# Substitutions in an antibody Fv modelled against a BPM/SPOP BACK domain-containing protein

Target, a BPM/SPOP BACK domain-containing protein from Eleusine coracana subsp. coracana (possibly a single domain of it): MKLMCEEMLCERINMTSVLESLAVAKDHGCQTLEAMCLEFIDRPGNLKAVMETEGFQKIKTKCPGLLVELLMNKFAT

Starting antibody Fv: VH: QVQLQQSGPELVKPGVSVKISCKASGYTPTIYINYWVKQRPGQGLEWIGWIFPDVGLDKYNEKFKGKATLTADTSSSTASMQLSSLTSEDSAVYFCARVEEFLRNYWGQGTSVTVSS VL: DIVLTQSPASLAVSLGQRATISCRASESVYKFFNNLMNWYQQKPGQPPKLLIYRASTLQSGIPARFSGSGSRTDFTLTINPVEADDVATYYCQQAVSTPSTFGSGTKLEIK

Structure prediction before any mutation:
């Protein structure tokens, strides 16, 4: 059951969904989904594109701690 | 190649505020974070905080909330830090740093602040 | 706050030999599949210079005689062979949580 939902979310990773999927993956310990979201965000140009989505604005308002952790991880600072 | 130029040294009396600037030149448009570090003479490094200008996020070391205020003006490629209500404990060298995507890391030359009584 | 304990505080090494610097974190620095530990070199009157990020990745432009290893709480910077230009103070830094913190430093000298 958990694996089946994780597989569906992994197949739907895109610019508008990736940050919410990352939040879900962290909350439920879904390591495969977490890794895929991080890999998607790390592709050249993708972070900038993700930042322009409504999904980003929602996460910035609802869960800014996730963005802080993500940015510290991505920029290693 | 990005180069960071910080404003010159400050010798000030206790209780005043100073503003340190950090201007980037020679850069290309990219996603980046600016952050600031304090170093007292003969001592180690303290992280003050960072600012992510493109999305309006910042984060401070709790120790520096109320002491330091970080701002960035992307049109002039200038990051700034204001230090308020200075005491002798604020005497230090302050460094700005910039990290671009793919971990290109740049540092300013440092700005010495001396608070004399 | 995550405390970083560096050892030794100072180290004297002969030219051409190996220097090993240790950094231990009070909490794991592993997050998002990375060990978020960096190493910096600082010479007097200069800003810090990034050597190693994410525990073991060599920064562009840094000589291969610098290497980093370790995971979670225990980290090592290795300089092999030590050259005269390596006289400096070395700092570890964790970037896993706010506030980001630095070790107290290790001063490397040539004996």
């Amino acid at each position: 059951m958990k694996l089946m939902c994780e597989e569906m979310l992994c197949e739907r990773i895109n610019m508008t969904s990736v940050l919410e999927s990352l939040a879900v993956a962290k909350d439920h310990g879904c390591q495969t989904l977490e890794a895929m979201c991080l890999e998607f965000i790390d592709r050249p140009g993708n972070l900038k594109a993700v930042m322009e989505t409504e999904g980003f604005q929602k996460i910035k308002t609802k869960c800014p701690g996730l963005l802080v952790e993500l940015l510290m991880n991505k920029f290693a600072t | 190649q990005v180069q960071l130029q910080q404003s010159g040294p400050e010798l000030v009396k206790p209780g005043v505020s100073v503003k340190i600037s950090c201007k980037a030149s020679g850069y290309t448009p990219t996603i980046y974070i600016n952050y600031w570090v304090k170093q007292r003479p003969g001592q180690g490094l303290e992280w003050i905080g960072w600012i992510f200008p493109d999305v309006g996020l910042d984060k401070y070391n709790e120790k520096f909330k109320g002491k330091a205020t970080l701002t960035a003006d992307t049109s002039s490629s200038t990051a700034s830090m204001q230090l308020s209500s200075l005491t002798s404990e604020d005497s230090a060298v302050y460094f700005c740093a910039r990290v671009e995507e793919f971990l290109r890391n740049y540092w300013g030359q440092g700005t010495s602040v001396t608070v004399s009584s | 706050d995550i405390v970083l304990t560096q050892s030794p505080a100072s180290l004297a090494v002969s030219l051409g030999q190996r220097a090993t610097i240790s950094c231990r974190a009070s909490e794991s620095v592993y997050k998002f599949f990375n060990n978020l530990m960096n190493w910096y070199q600082q010479k007097p009157g200069q800003p810090p210079k990034l050597l190693i990020y994410r525990a073991s990745t060599l920064q562009s432009g840094i000589p291969a005689r610098f290497s980093g290893s370790g995971s979670r709480t225990d980290f090592t910077l290795t300089i092999n062979p030590v050259e005269a230009d390596d006289v400096a103070t070395y700092y570890c830094q964790q970037a896993v949580s706010t506030p980001s913190t630095f070790g107290s430093g290790t001063k490397l000298e040539i004996k």

The site was largely helical. In the starting model, the heavy chain covered a hydrophobic surface including M51, L67, L71 and F75, light-chain CDR-L1 lay against K26, E34, L38, E69 and N73, and both chains met the target's terminal residues, A76 and T77. Antibody residues carry the prefix H: or L: and are numbered sequentially along each chain; target residues have no prefix. All structures and outcomes were computed, and none was measured.

## 1. H:D54E

H:D54E was predicted to be neutral. The CDR-H2 aspartate had no stable contact with the target, while the longer glutamate reached M51. That contact brought no evident advantage, and the starting sequence remained the working design.

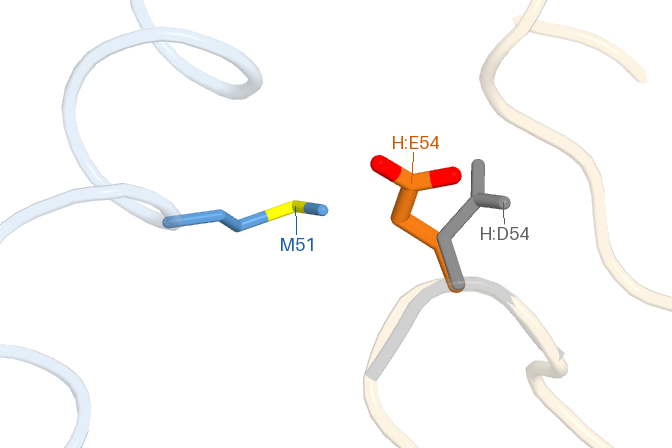
H:D54E beside M51, with the old side chain in gray, the new one in orange and the target's residues in blue. Dashes in these pictures mark polar contacts in a single prediction; some don't hold up in repeat predictions, and the text doesn't count them.

## 2. H:Y35K + L:K31N

H:Y35K + L:K31N ranked better and became the working design. In CDR-H1, tyrosine packing against T77 gave way to a lysine hydrogen bond with the T77 backbone. In CDR-L1, the asparagine gave up the lysine's salt bridge with E69 but hydrogen-bonded to both K26 and E69, and through its backbone to N73. A neutral amide may suit such mixed charges, although neither substitution was tested alone.

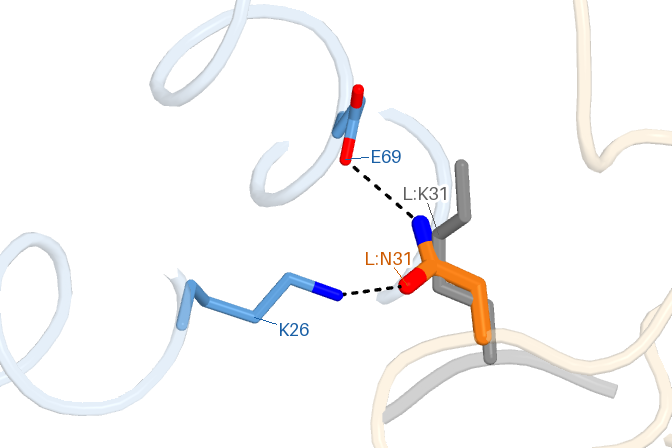
L:K31N with target residues K26 and E69.

## 3. L:N34F

With L:N34F, the modelled interaction got weaker. The CDR-L1 asparagine had hydrogen-bonded to N73, which the phenylalanine only grazed, and nearby L:N31 lost its bonds to E69 and N73. The ring probably disrupted a polar network it could not join. It was not kept.

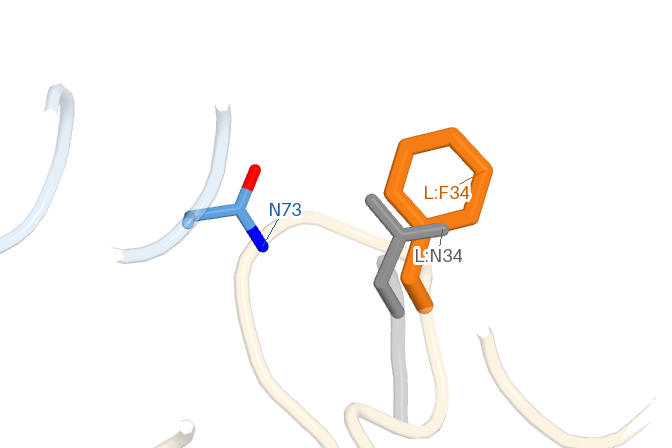
L:N34F next to target residue N73.

## 4. L:S97V

L:S97V left the ranking essentially unchanged and was not adopted. Serine and valine alike made only marginal contact with M72, suggesting that this CDR-L3 position was too peripheral for added hydrophobicity to matter.

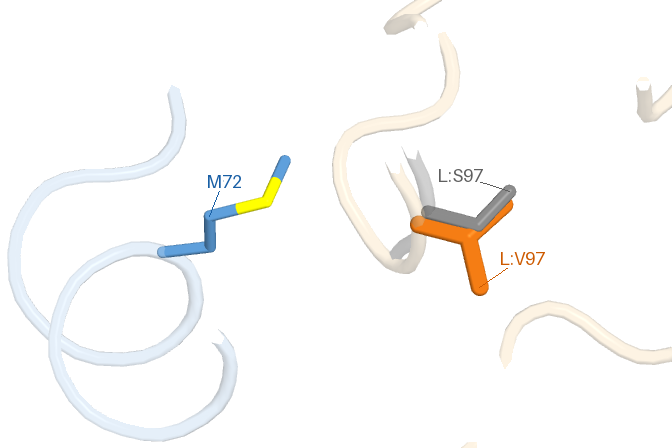
L:S97V near target residue M72.

## 5. H:D54E

Applied to the design from step 2, H:D54E was predicted to be beneficial and was carried forward. The aspartate had only brushed M51, whereas the glutamate formed a salt bridge with K48, despite lying near the like-charged E52. Elsewhere, H:K35 lost its bond to the T77 backbone. The same substitution had been neutral in step 1, where no bridge formed, so its value apparently depended on the rest of the design letting it reach K48.

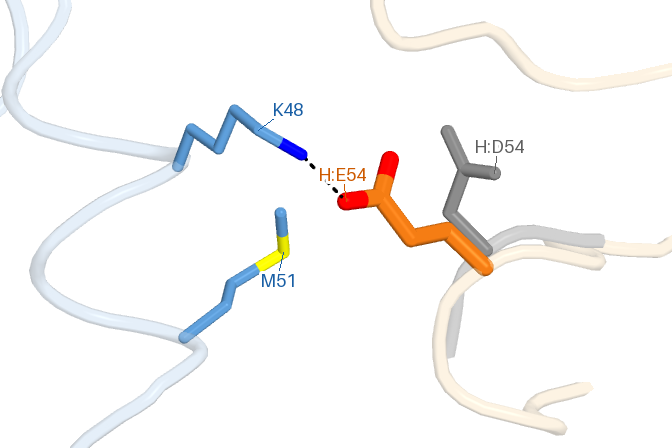
H:D54E with target residues K48 and M51.

## 6. L:F32N

L:F32N gave a poorer predicted binder and was discarded. The CDR-L1 phenylalanine had nestled among L22, L38, L66 and L70, also contacting K26, E34, E69 and N73. Asparagine kept only E34, to which it hydrogen-bonded, and L:N31 lost its bonds to K26 and E69. A small polar group evidently could not replace a ring in this leucine-lined pocket.

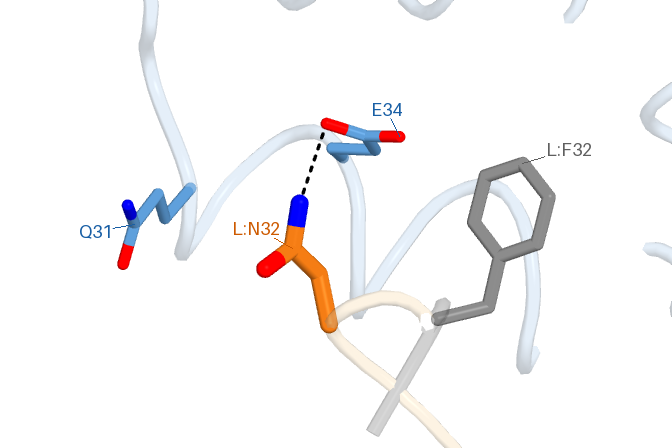
L:F32N with Q31 and E34, the old binder superimposed on the new pose.

## 7. H:I31Q

The modelled interface improved with H:I31Q, which entered the working design. The CDR-H1 isoleucine had rested on F75; the longer glutamine lay against L47 and K48 instead. H:F52 picked up F75 and H:I33 gained L71, while the salt bridge from H:E101 to K74 disappeared. The benefit may have come from this redistribution of packing.

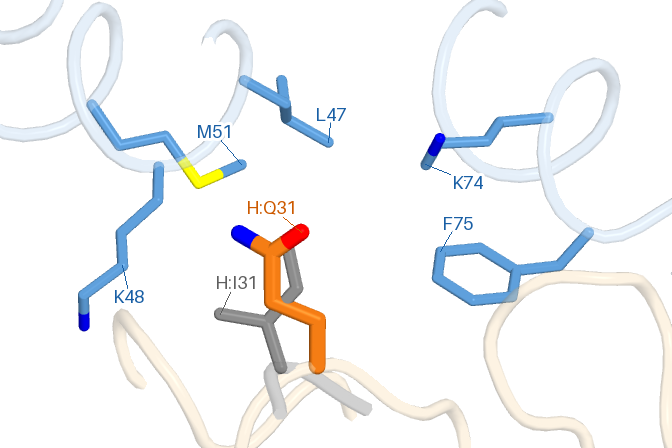
H:I31Q with target residues L47, K48, M51, K74 and F75.

## 8. H:F52M + H:E100S

H:F52M + H:E100S ranked worse and was set aside. In CDR-H2, methionine kept the phenylalanine's contacts with M51, L71 and F75, and CDR-H3 position H:100 hardly reached F75 in either form. These direct contacts did not explain the decline. Packing was lost nearby, however, between H:Q31 and L47 and from H:I33 to L71 and T77.

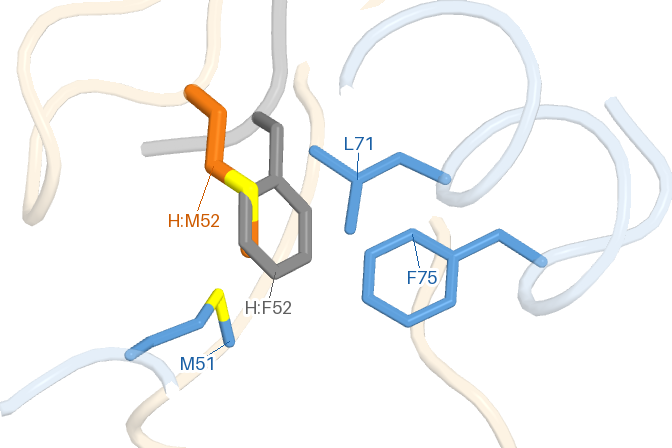
H:F52M against target residues M51, L71 and F75.

## 9. L:F33L + L:Y53E

L:F33L + L:Y53E was predicted to be deleterious and was not retained. In CDR-L1, leucine preserved the phenylalanine's contacts with E34, A35 and L38 but fell short of Q31. The framework tyrosine had lain against A76, which glutamate scarcely met. Each substitution removed an aromatic surface, and either could have contributed.

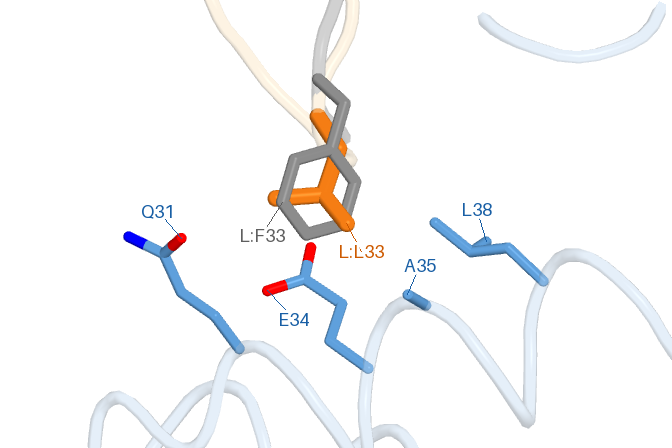
L:F33L with target residues Q31, E34, A35 and L38.

## 10. L:F32L + L:F33G

The modelled interface deteriorated with L:F32L + L:F33G, and the working design stood. Leucine retained K26, L38, E69 and N73 but lost L22, E34 and L70. Glycine gave up nearly all of the neighboring ring's packing along Q31, E34, A35 and L38. Together, the smaller residues probably left this face underfilled.

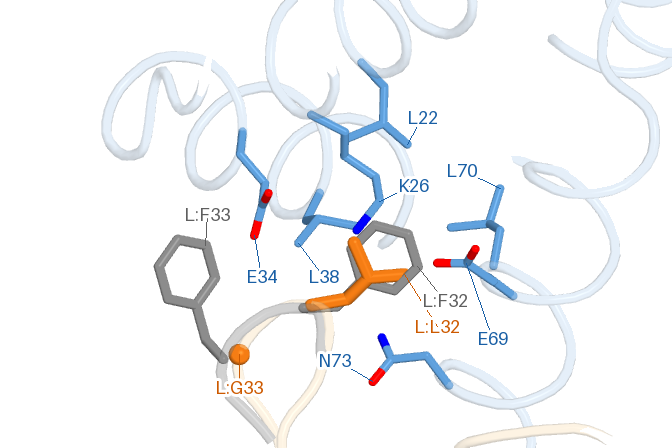
L:F32L + L:F33G with target residues L22, K26, E34, L38, E69, L70 and N73.

## 11. L:F32Y + L:Y53R

L:F32Y + L:Y53R ranked far worse and was rejected. The new tyrosine hydrogen-bonded to K26 and E69 but no longer contacted L22 or L70, as though its hydroxyl favored the pocket's polar rim. Arginine lost the framework contact with A76 and found no lasting replacement. H:K35 and H:V99 also released T77. The cost could not be assigned to either substitution.

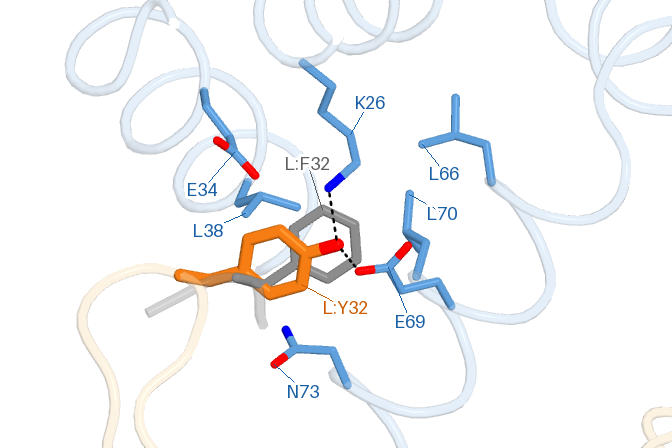
L:F32Y with target residues K26, E34, L38, L66, E69, L70 and N73.

## 12. H:L57G

H:L57G produced a far poorer predicted binder and was dropped. The CDR-H2 leucine had packed against L67, but the glycine variant could not be placed on the target with confidence, so its contacts were uncertain. Lost hydrophobic packing and a more flexible loop were both plausible causes.

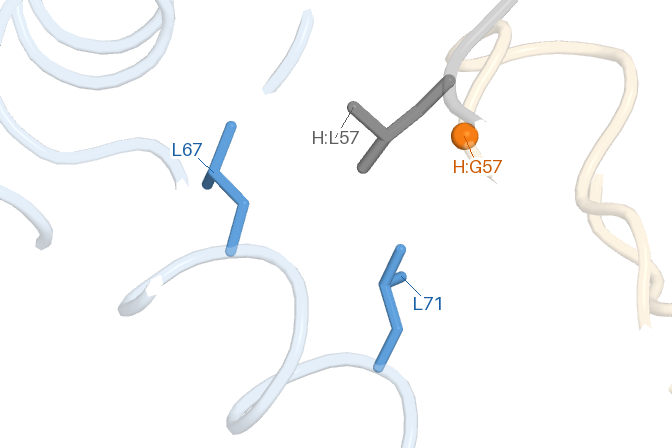
H:L57G with target residues L67 and L71.

## 13. H:F52Y + H:L103F

H:F52Y + H:L103F was predicted to be neutral, leaving the working design in place. Tyrosine held M51 and L71 but lost F75, while in CDR-H3 phenylalanine contacted F75 and A76 just as leucine had. H:E101 regained its salt bridge with K74, and L:R54 lost its bond to that residue's backbone. The gains and losses may have balanced.

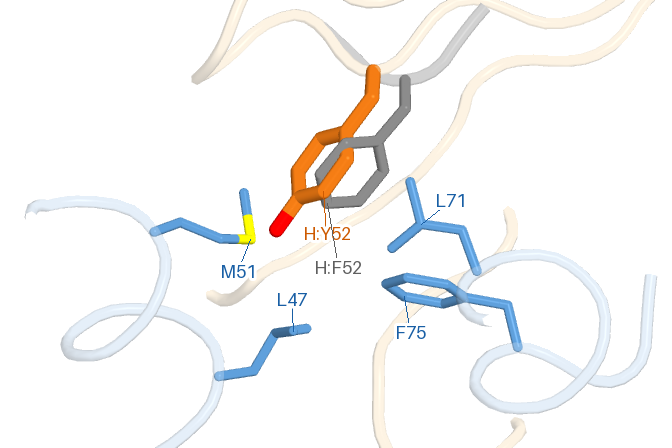
H:F52Y with target residues L47, M51, L71 and F75.

## 14. L:L36F

L:L36F was predicted to be strongly deleterious and was not kept. Both side chains packed against N73, so this CDR-L1 position's own contact did not account for the result. H:K35 and H:V99 lost T77, however, and L:F32 lost E34, suggesting that the bulkier ring disturbed the fit of both chains.

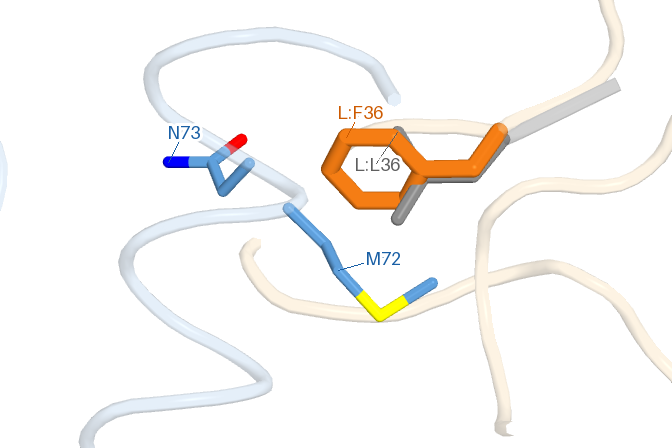
L:L36F beside target residues M72 and N73.

## 15. H:E54V + L:F32P

With H:E54V + L:F32P, the modelled interaction got much weaker, and the pair was discarded. Valine could not maintain the salt bridge with K48 and made only glancing contact with M51. Proline lay outside the leucine-lined pocket, against Q31, E34 and A35, and several heavy-chain contacts with T77 vanished. Both substitutions removed interactions, and their shares of the effect were unresolved.

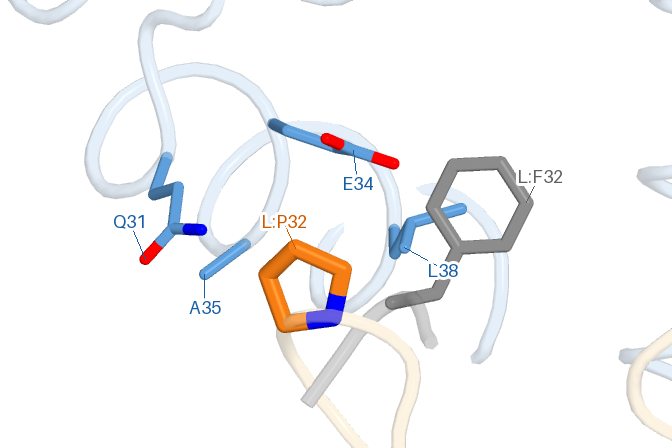
L:F32P with Q31, E34, A35 and L38, the old binder superimposed on the new pose.

## 16. H:F52Y

H:F52Y alone ranked about level with the working design and was not adopted. As in step 13, tyrosine kept M51 and L71 and lost F75, while H:E101 paired with K74. The position seemed to tolerate a hydroxyl without profiting from it, and comparison with step 13 implied little effect from H:L103F.

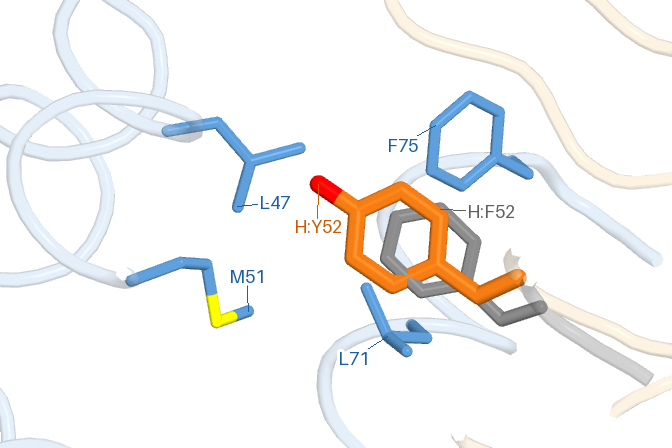
H:F52Y as a single substitution, with L47, M51, L71 and F75.

## 17. L:F33G

L:F33G alone ranked worse and was not carried forward. Packing against Q31, E34, A35 and L38 shrank to a faint contact with E34, with no changes seen elsewhere. This pointed to the ring's own packing as valuable and showed that the glycine could have sufficed for the decline in step 10.

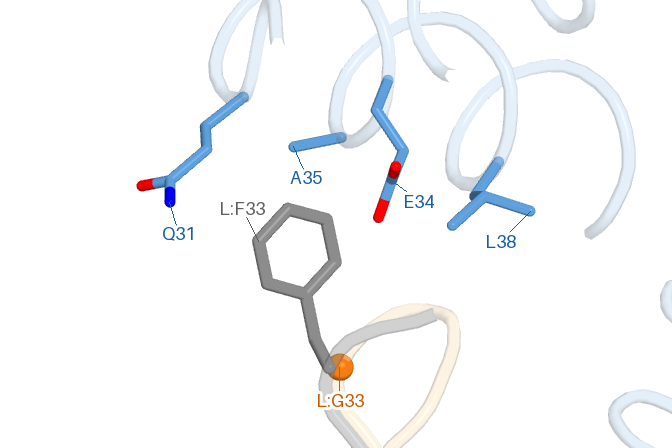
L:F33G with target residues Q31, E34, A35 and L38.

## 18. H:I33P + L:T98E

The modelled interface deteriorated sharply with H:I33P + L:T98E, which was rejected. In CDR-H1, proline kept F75 but lost the isoleucine's contacts with L71 and T77. In CDR-L3, glutamate lay against V68, whereas threonine had met M72, and H:W50 also lost M72. A constrained backbone, a charge beside hydrophobic residues, or both could have been responsible.

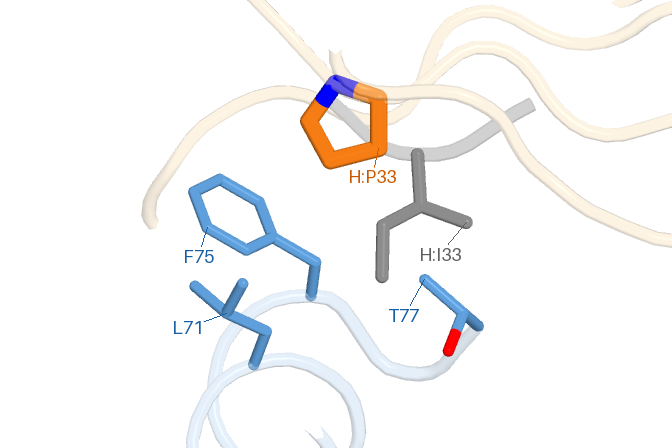
H:I33P with target residues L71, F75 and T77.

## Final design

The best design was that of step 7, carrying H:I31Q + H:Y35K + H:D54E + L:K31N. It ranked far better than the start, and its interface was predicted with confidence.

Final sequence: VH: QVQLQQSGPELVKPGVSVKISCKASGYTPTQYINKWVKQRPGQGLEWIGWIFPEVGLDKYNEKFKGKATLTADTSSSTASMQLSSLTSEDSAVYFCARVEEFLRNYWGQGTSVTVSS VL: DIVLTQSPASLAVSLGQRATISCRASESVYNFFNNLMNWYQQKPGQPPKLLIYRASTLQSGIPARFSGSGSRTDFTLTINPVEADDVATYYCQQAVSTPSTFGSGTKLEIK

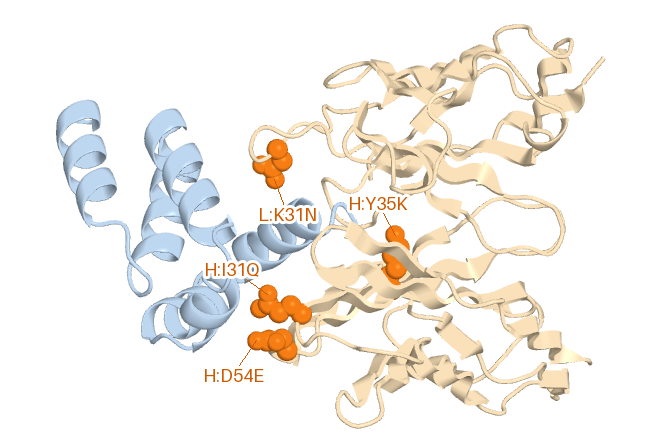
The whole final complex, with the target in pale blue, the binder in pale orange and side chains that differ from the start as orange spheres.

## What the predictions favored

The predictions favored hydrophobic packing in two regions, bordered by polar contacts. On the light chain, phenylalanines served best among the residues tried, L:F32 in the pocket of L22, L38 and L70 and L:F33 along Q31 to L38. On the heavy chain, H:I33, H:W50, an aromatic residue at H:52 and H:L57 covered the surface formed by M51, L67, L71, M72 and F75.

Around these regions, the favored design placed amides at L:31 and L:34 to bond with K26, E69 and N73, glutamine at H:31 against L47 and K48, and glutamate at H:54 within reach of K48. H:K35 and H:V99 held T77, and several of the poorest predicted binders lost those contacts.

The predictions argued against a small polar residue at L:32, glycine at L:33 or H:57, and phenylalanine at L:34 or L:36. Proline at H:33 or L:32 and charged residues at L:53 or L:98 were also suspect, although these appeared only in paired substitutions.